# Reshaping a minibinder against a bacterial phosphoribosyl-ATP pyrophosphatase

The starting design is a 76-residue helical minibinder that lies across the helices of a bacterial phosphoribosyl-ATP pyrophosphatase. All structures and binding effects here are computed, and none has been measured.

Target sequence: MGVSKKLTKKDYKFLIELEELLYERKEDMPKGSYTTSMYKKGLDKIAQKVGEEAVETVIASKNEGDGETIAEAADLMFHLMLLLAEKEIPMHKVIKLLRKRHSKGDHKHIGE

Starting binder: MTPEEIEAEARRIVADPVIKNAVFAFHLIFHPESGLTAEQLAALDDEESLVIVREFLRQHSRDREEQERYGLGGGF

The predicted pose of the binder on its target:
Amino acid sequence: MGVSKKLTKKDYKFLIELEELLYERKEDMPKGSYTTSMYKKGLDKIAQKVGEEAVETVIASKNEGDGETIAEAADLMFHLMLLLAEKEIPMHKVIKLLRKRHSKGDHKHIGE
Amino acid sequence: MTPEEIEAEARRIVADPVIKNAVFAFHLIFHPESGLTAEQLAALDDEESLVIVREFLRQHSRDREEQERYGLGGGF
């Protein structure tokens, strides 16, 4: 009946570790790292990659099957995390805002 | 992507205005040096649109290849 739809603890742990790595790479700037090359290119290139991967996700979503959509969504997520790290915005603040919107703390829904 | 894969995908994109327009929006935002306006992009015929879309796909393919070179052995 299809693939499991639940995130695992391994999945959450990887997102935490990835964010930590992106911040470490800002300090260490190791040679041979894609992340280093992107930080060196700067915010404009990183933002362009976010835009590119968003468009690729739109394109992939209209193909049959899941594989391309998963690949482009993964690239989009990675580059969005990279953009947040470049700007020194922790993922926690993004998630906090989403939680607040769900609780209706920041926004009033019309007809509520 | 091979040149044949790029051509096939570009033709699929141009044939679907929703995805074509997503690529055109990207072009407007990130390639202002082309000097093309939204009005000029909207006026392109299919062959002219393919030029824009092929280049978008080539850029993505080059970027993915670069990313994969750094990822040998599974690292970021």

The binder's first two helices cover a hydrophobic strip: I13, I19 and F26 lie along target V55, V58 and I59, with F30 beyond them at A47 and Q48. Its fourth helix faces charged ground, with H60 against target E52 and E56, and R64 pairing with E72 and D75. Binder Y70 rests by target Y34, and the terminal F76 sits among target L18, L21 and F78.

## Round 1: F26->T/Y70->N

The predicted effect of F26->T/Y70->N is weaker binding. Binder F26 had covered target Q48, G51, E52 and V55, while Y70 lay along G32, S33, Y34 and S37. Two rings give way to small polar groups, which plausibly bury less surface, but the new complex is too uncertain to read. The starting design stays.

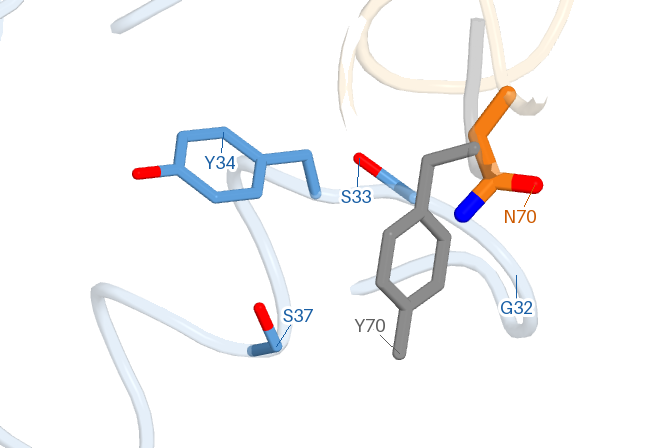
Y70->N near target G32, S33, Y34 and S37, with the old side chain gray, the new one orange and target residues blue. Dashes in these pictures mark polar contacts in a single prediction; the description keeps to bonds found in a majority of the models.

## Round 2: A22->N/V23->W

Here's what A22->N/V23->W does to this binder: it lowers predicted affinity. Binder A22 only grazes target V55 and V58, and V23 grazes V55 and I59. An amide and a bulky indole may crowd that hydrophobic strip, though no reliable placement emerges to confirm it. Both swaps are dropped.

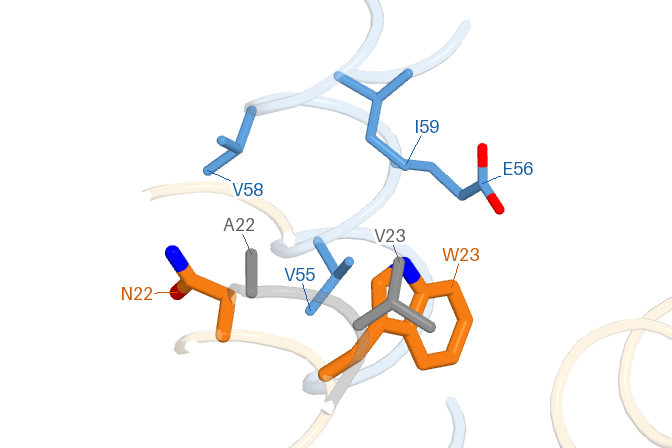
A22->N and V23->W beside target V55, E56, V58 and I59.

## Round 3: I19->L/F26->Y

With I19->L/F26->Y, modelled binding is enhanced. Binder L19 meets target V58, I59 and K62 just as isoleucine did. Y26 keeps the ring's contacts and adds a hydrogen bond to target Q48. That bond is an appealing explanation, although the two swaps are not separated. This becomes the best design so far.

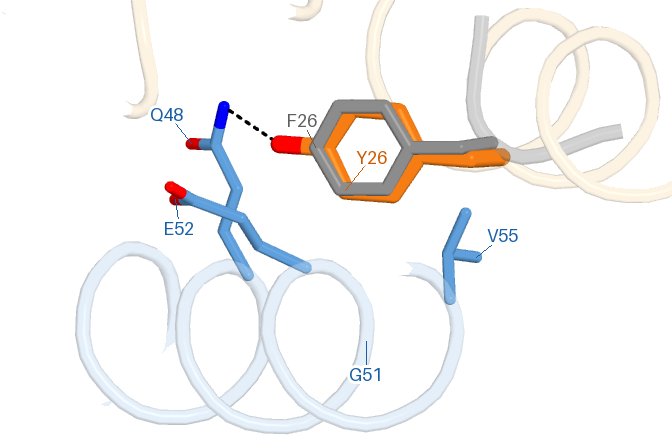
F26->Y with target Q48, G51, E52 and V55.

## Round 4: L19->Y/A22->S/F30->R/Q59->K

The expected effect of L19->Y/A22->S/F30->R/Q59->K is much weaker binding. Binder L19 had nestled against target V58, I59 and K62, and F30 against Q48, while A22 and Q59 only brushed V55 and E52. Extra bulk at 19 or charge at 30 could disturb the fit, but without a trustworthy complex no culprit can be named. None is kept.

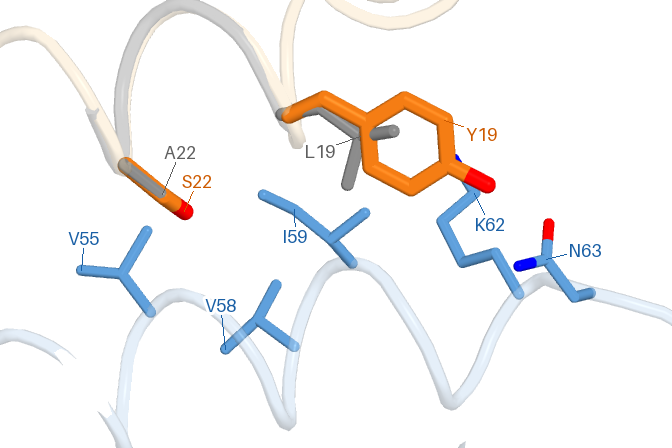
L19->Y and A22->S near target V55, V58, I59, K62 and N63.

## Round 5: H60->R/Y70->L/L72->Y/G74->N

The combination H60->R/Y70->L/L72->Y/G74->N raises predicted affinity. Binder L72 had no lasting contact, whereas Y72 lies against target Y34, D75, F78 and H79 and hydrogen-bonds to D75. R60 trades histidine's hydrogen bond to target E52 for salt bridges with E56 and E72.

Binder L70 covers less than tyrosine did but forms a backbone hydrogen bond with target Y34, and binder F76 gains backbone bonds to Y34 and T35. N74 makes no persistent contact where glycine brushed target F78. The tail looks better anchored, though the credit cannot be divided here. All four swaps carry forward.

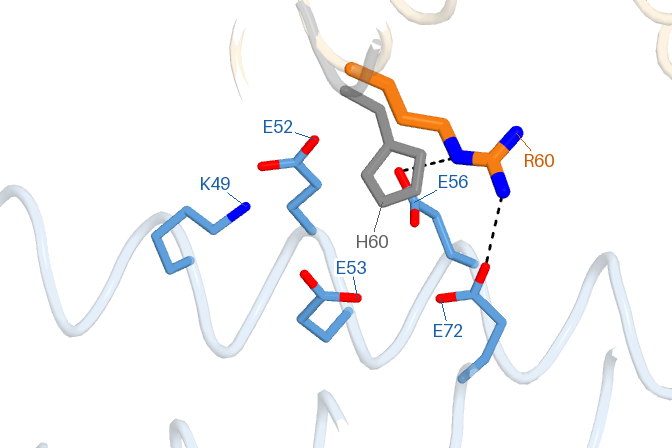
H60->R among target K49, E52, E53, E56 and E72.

## Round 6: Q59->F/F76->W

In the Q59->F/F76->W mutant, predicted binding is essentially preserved. Binder F59 only skims the target, much as glutamine did. W76 keeps target L18 and F78 and reaches L21, but loses the backbone hydrogen bond to R25. The site seems to accept a larger ring without clear benefit, and the best design so far stands.

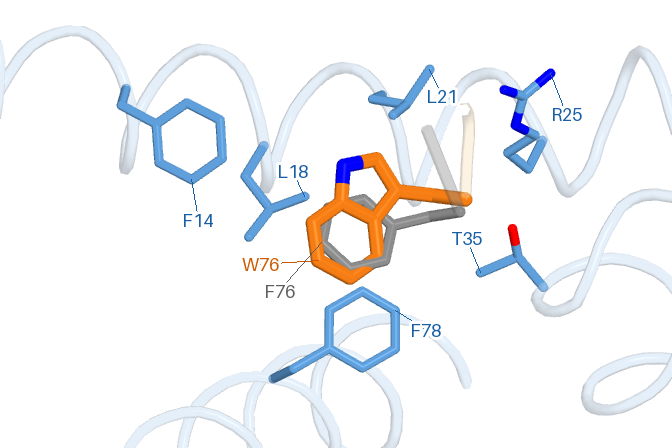
F76->W with target F14, L18, L21, R25, T35 and F78.

## Round 7: Q67->M

The computed effect of Q67->M is stronger binding. Both binder side chains rest on target Y34, but methionine gives up the hydrogen bond to K49, and binder R64 loses its salt bridge with target E72. Those losses do not explain a gain; perhaps a nonpolar side chain simply suits the tyrosine ring better. M67 is kept.

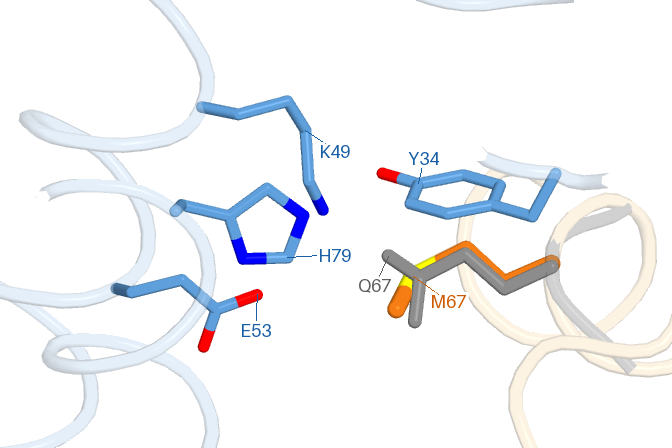
Q67->M near target Y34, K49, E53 and H79.

## Round 8: V18->W/F30->Y/M67->E/F76->I

Here's what V18->W/F30->Y/M67->E/F76->I does: it sharply lowers predicted affinity. Binder W18 remains peripheral, and Y30 adds a hydrogen bond to the backbone of target A47. E67 pairs with target K49 but sits near the like-charged E53. I76 still reaches target L18 and F78, yet the backbone bonds to S33, Y34 and T35 disappear. A loosened tail and charge repulsion may both contribute. The set is discarded.

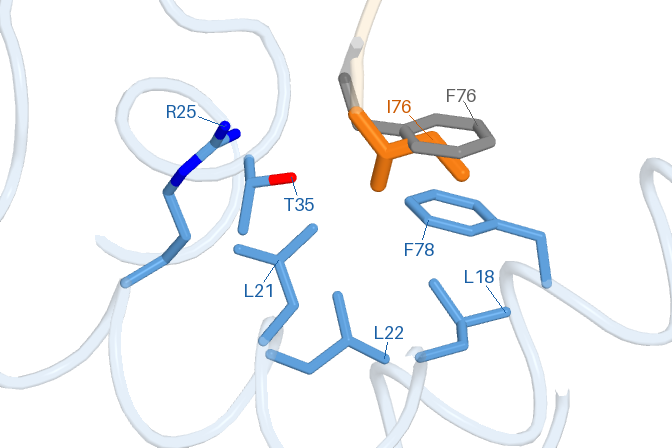
F76->I with target L18, L21, L22, R25, T35 and F78.

## Round 9: V23->A/L70->A

With V23->A/L70->A, modelled binding is greatly diminished. Binder A70 retains leucine's contact and backbone bond with target Y34, while A23 loses valine's light touch on V55 and I59. Nearby, binder Y26 lets go of target Q48 and G51. V23 may therefore help position that ring, though neither swap is tested alone. Neither is kept.

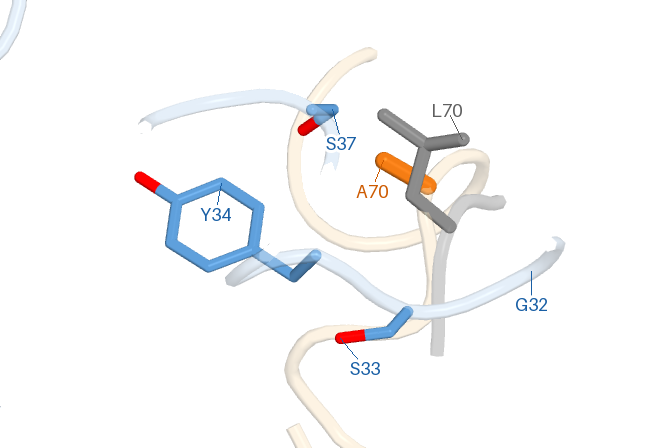
L70->A beside target G32, S33, Y34 and S37.

## Round 10: E9->K/I13->V

The predicted effect of E9->K/I13->V is tighter binding. Binder E9 only brushed target I59, whereas K9 forms a salt bridge with E56. V13 preserves isoleucine's contact with I59. Reversing the charge beside an acidic surface is the more obvious explanation, though the swaps come together. Both join the best design so far.

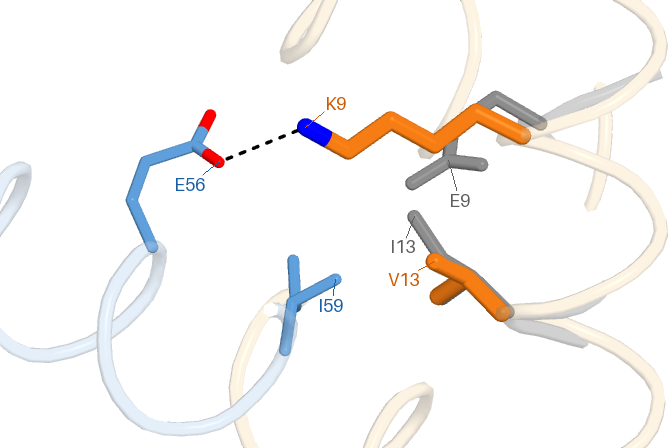
E9->K and I13->V with target E56 and I59.

## Round 11: R60->H/L70->Y/Y72->L/F76->R

The set R60->H/L70->Y/Y72->L/F76->R lowers predicted affinity substantially. Binder H60 replaces arginine's salt bridges with hydrogen bonds to target E52 and E72. In the tail, Y70 touches target G32 instead of Y34, L72 retains only F78, and R76 has no stable contact. A charged group is a poor match for the hydrophobic site F76 occupied, so the tail is the likelier problem. Nothing is carried forward.

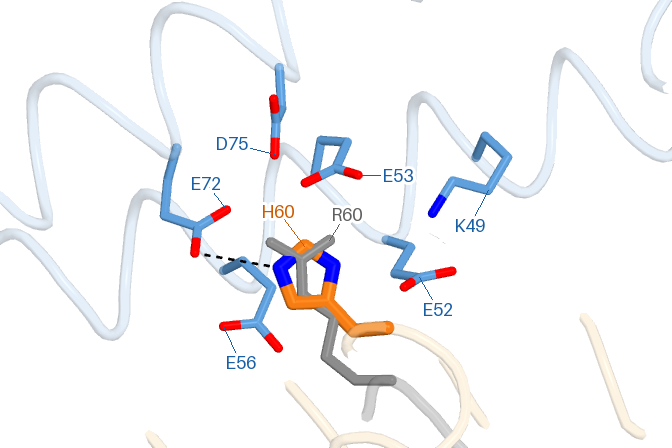
R60->H near target K49, E52, E53, E56, E72 and D75.

## Round 12: Y72->V

In the Y72->V mutant, predicted binding is severely diminished. Valine holds none of tyrosine's contacts with target Y34, D75, F78 and H79. Backbone hydrogen bonds from binder L70, G75 and F76 to target Y34, R25 and T35, respectively, vanish too. This single swap suggests that the long, hydroxyl-tipped ring steadies the whole tail. Y72 stays.

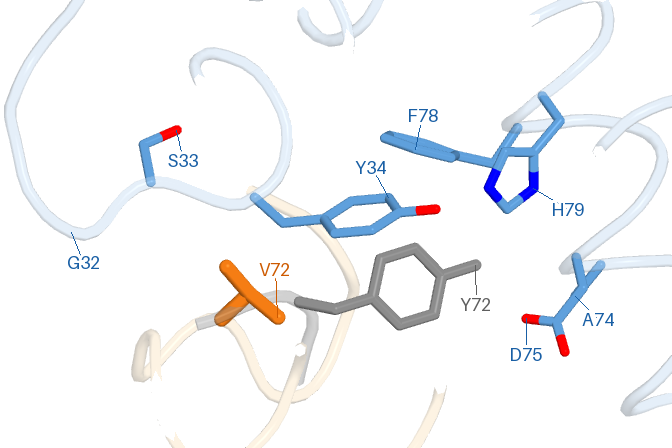
Y72->V with target G32, S33, Y34, A74, D75, F78 and H79.

## Round 13: L70->Y

The expected effect of L70->Y is that binding gets neither stronger nor weaker. Binder Y70 keeps the contact and backbone bond with target Y34 and adds a contact with S37, to no evident advantage. This swap by itself therefore seems unlikely to account for round 11. L70 remains.

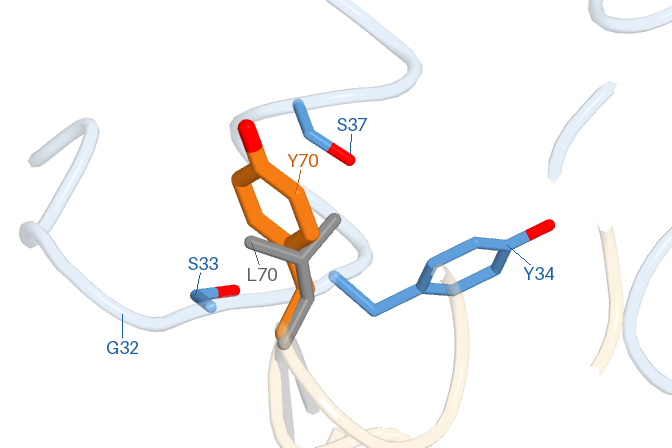
L70->Y beside target G32, S33, Y34 and S37.

## Round 14: A22->R/R60->Q

Here's what A22->R/R60->Q does to this binder: it greatly lowers predicted affinity. Binder Q60 still lies against target E52 and E56 but has no salt bridges. R22 presses against target V55, which alanine only grazed, and binder Y26 loses its own contact there. Either the lost polar interactions or a large charged group on the hydrophobic strip could be responsible. Both swaps are dropped.

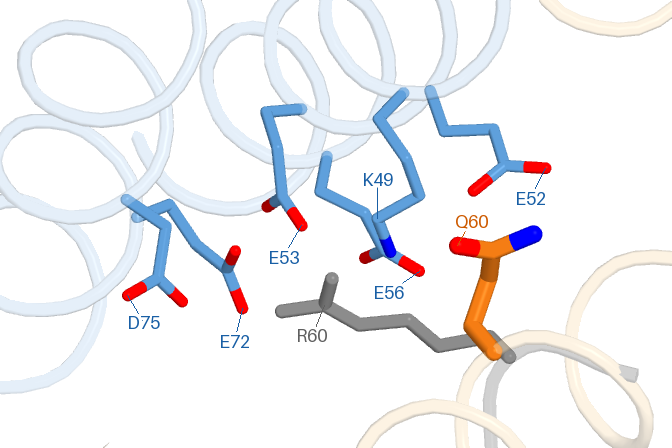
R60->Q near target K49, E52, E53, E56, E72 and D75.

## Round 15: F56->I/R60->K

With F56->I/R60->K, modelled binding is diminished. Binder F56 had rested on target E52 and V55, whereas the shorter isoleucine makes no lasting contact. K60 pairs with target E52 and E56 but lacks arginine's links to E53, E72 and D75. Losing the ring may matter, but its effect cannot be separated from the lysine's. The best design so far is unchanged.

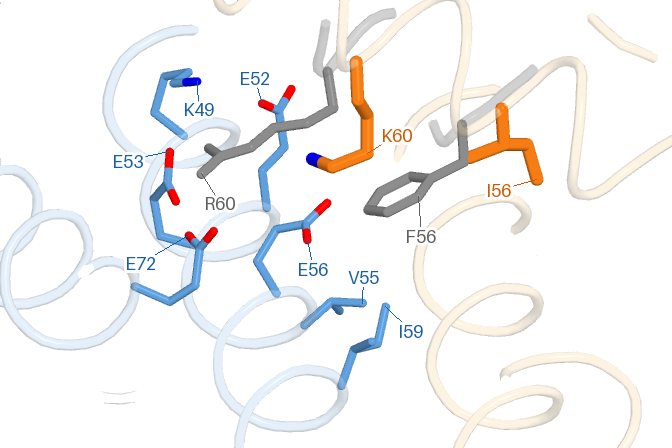
F56->I and R60->K with target K49, E52, E53, V55, E56, I59 and E72.

## Round 16: R60->H

The predicted effect of R60->H is stronger binding. Binder R60 formed salt bridges with target E53, E56, E72 and D75, but also sat close to the positive K49. H60 rests on E52 and E56 and hydrogen-bonds to E52, while binder D63 regains its salt bridge with K49. Binder Y72 loses contact with target H79.

A compact ring that avoids repelling K49 may be worth more than arginine's ion pairs. The result also suggests that round 5 gained through its tail swaps, and that round 11 lost through changes there. H60 is kept.

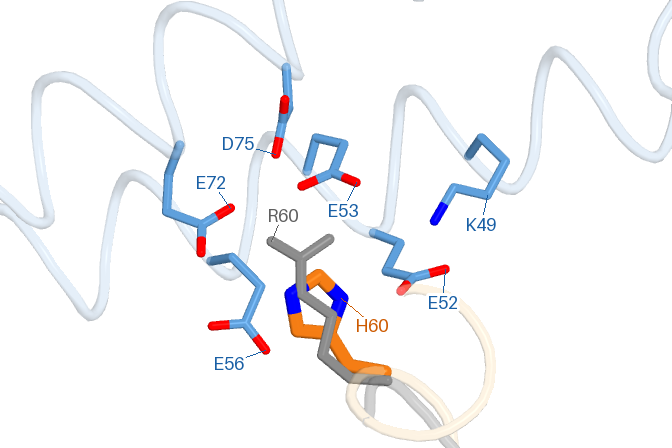
R60->H among target K49, E52, E53, E56, E72 and D75.

## Round 17: L19->G/L57->E/R64->S/L70->S

The combination L19->G/L57->E/R64->S/L70->S lowers predicted affinity steeply. Binder G19 only brushes target I59, giving up leucine's hold on the hydrophobic strip. E57 brings a negative charge near target E56, and S64 loses the salt bridges with E72 and D75. S70 still bonds to the backbone of target Y34, but binder Y72 detaches from Y34 and D75. Any of these changes could contribute, and the set is rejected.

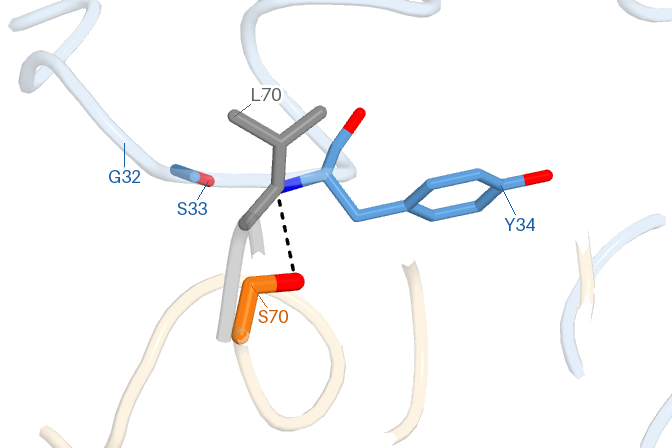
L70->S near target G32, S33 and Y34, with the old binder superimposed on the new pose.

## The final design

The overall best is the round 16 design, which differs from the start by E9->K/I13->V/I19->L/F26->Y/Q67->M/Y70->L/L72->Y/G74->N. It is predicted to bind far better than the start, and its interface is modelled with confidence.

Final binder: MTPEEIEAKARRVVADPVLKNAVFAYHLIFHPESGLTAEQLAALDDEESLVIVREFLRQHSRDREEMERLGYGNGF

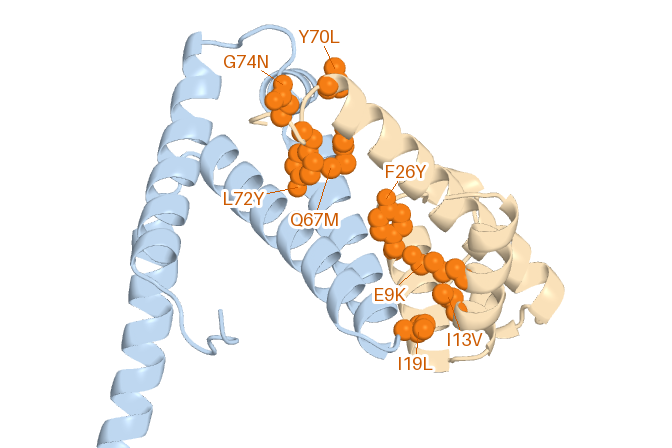
The whole final complex, with the target pale blue, the binder pale orange and side chains that differ from the start as orange spheres.

## What this target wants from a binder

The predictions favor a well-anchored tail. The clearest evidence is for tyrosine at binder position 72, lying against target Y34 and F78 and bonding to D75. They also favor methionine over glutamine at 67, and an aromatic at 76 against target L18, L21 and F78. Position 70 accepts leucine or tyrosine.

Along target V55, V58 and I59, the favored designs place aliphatic side chains at binder 13, 19 and 23, alanine at 22, and rings at 26 and 56. Y26 also bonds to target Q48, with F30 alongside. On the acidic face they use K9 toward target E56 and E68, R64 toward E72 and D75, and histidine rather than arginine at 60.

The predictions argue against shrinking Y72. Less certainly, because these swaps came in groups, they disfavor trimming binder 19, 23, 26 or 56, putting polar or charged groups at 22 or 76, and placing acids near target E53 or E56.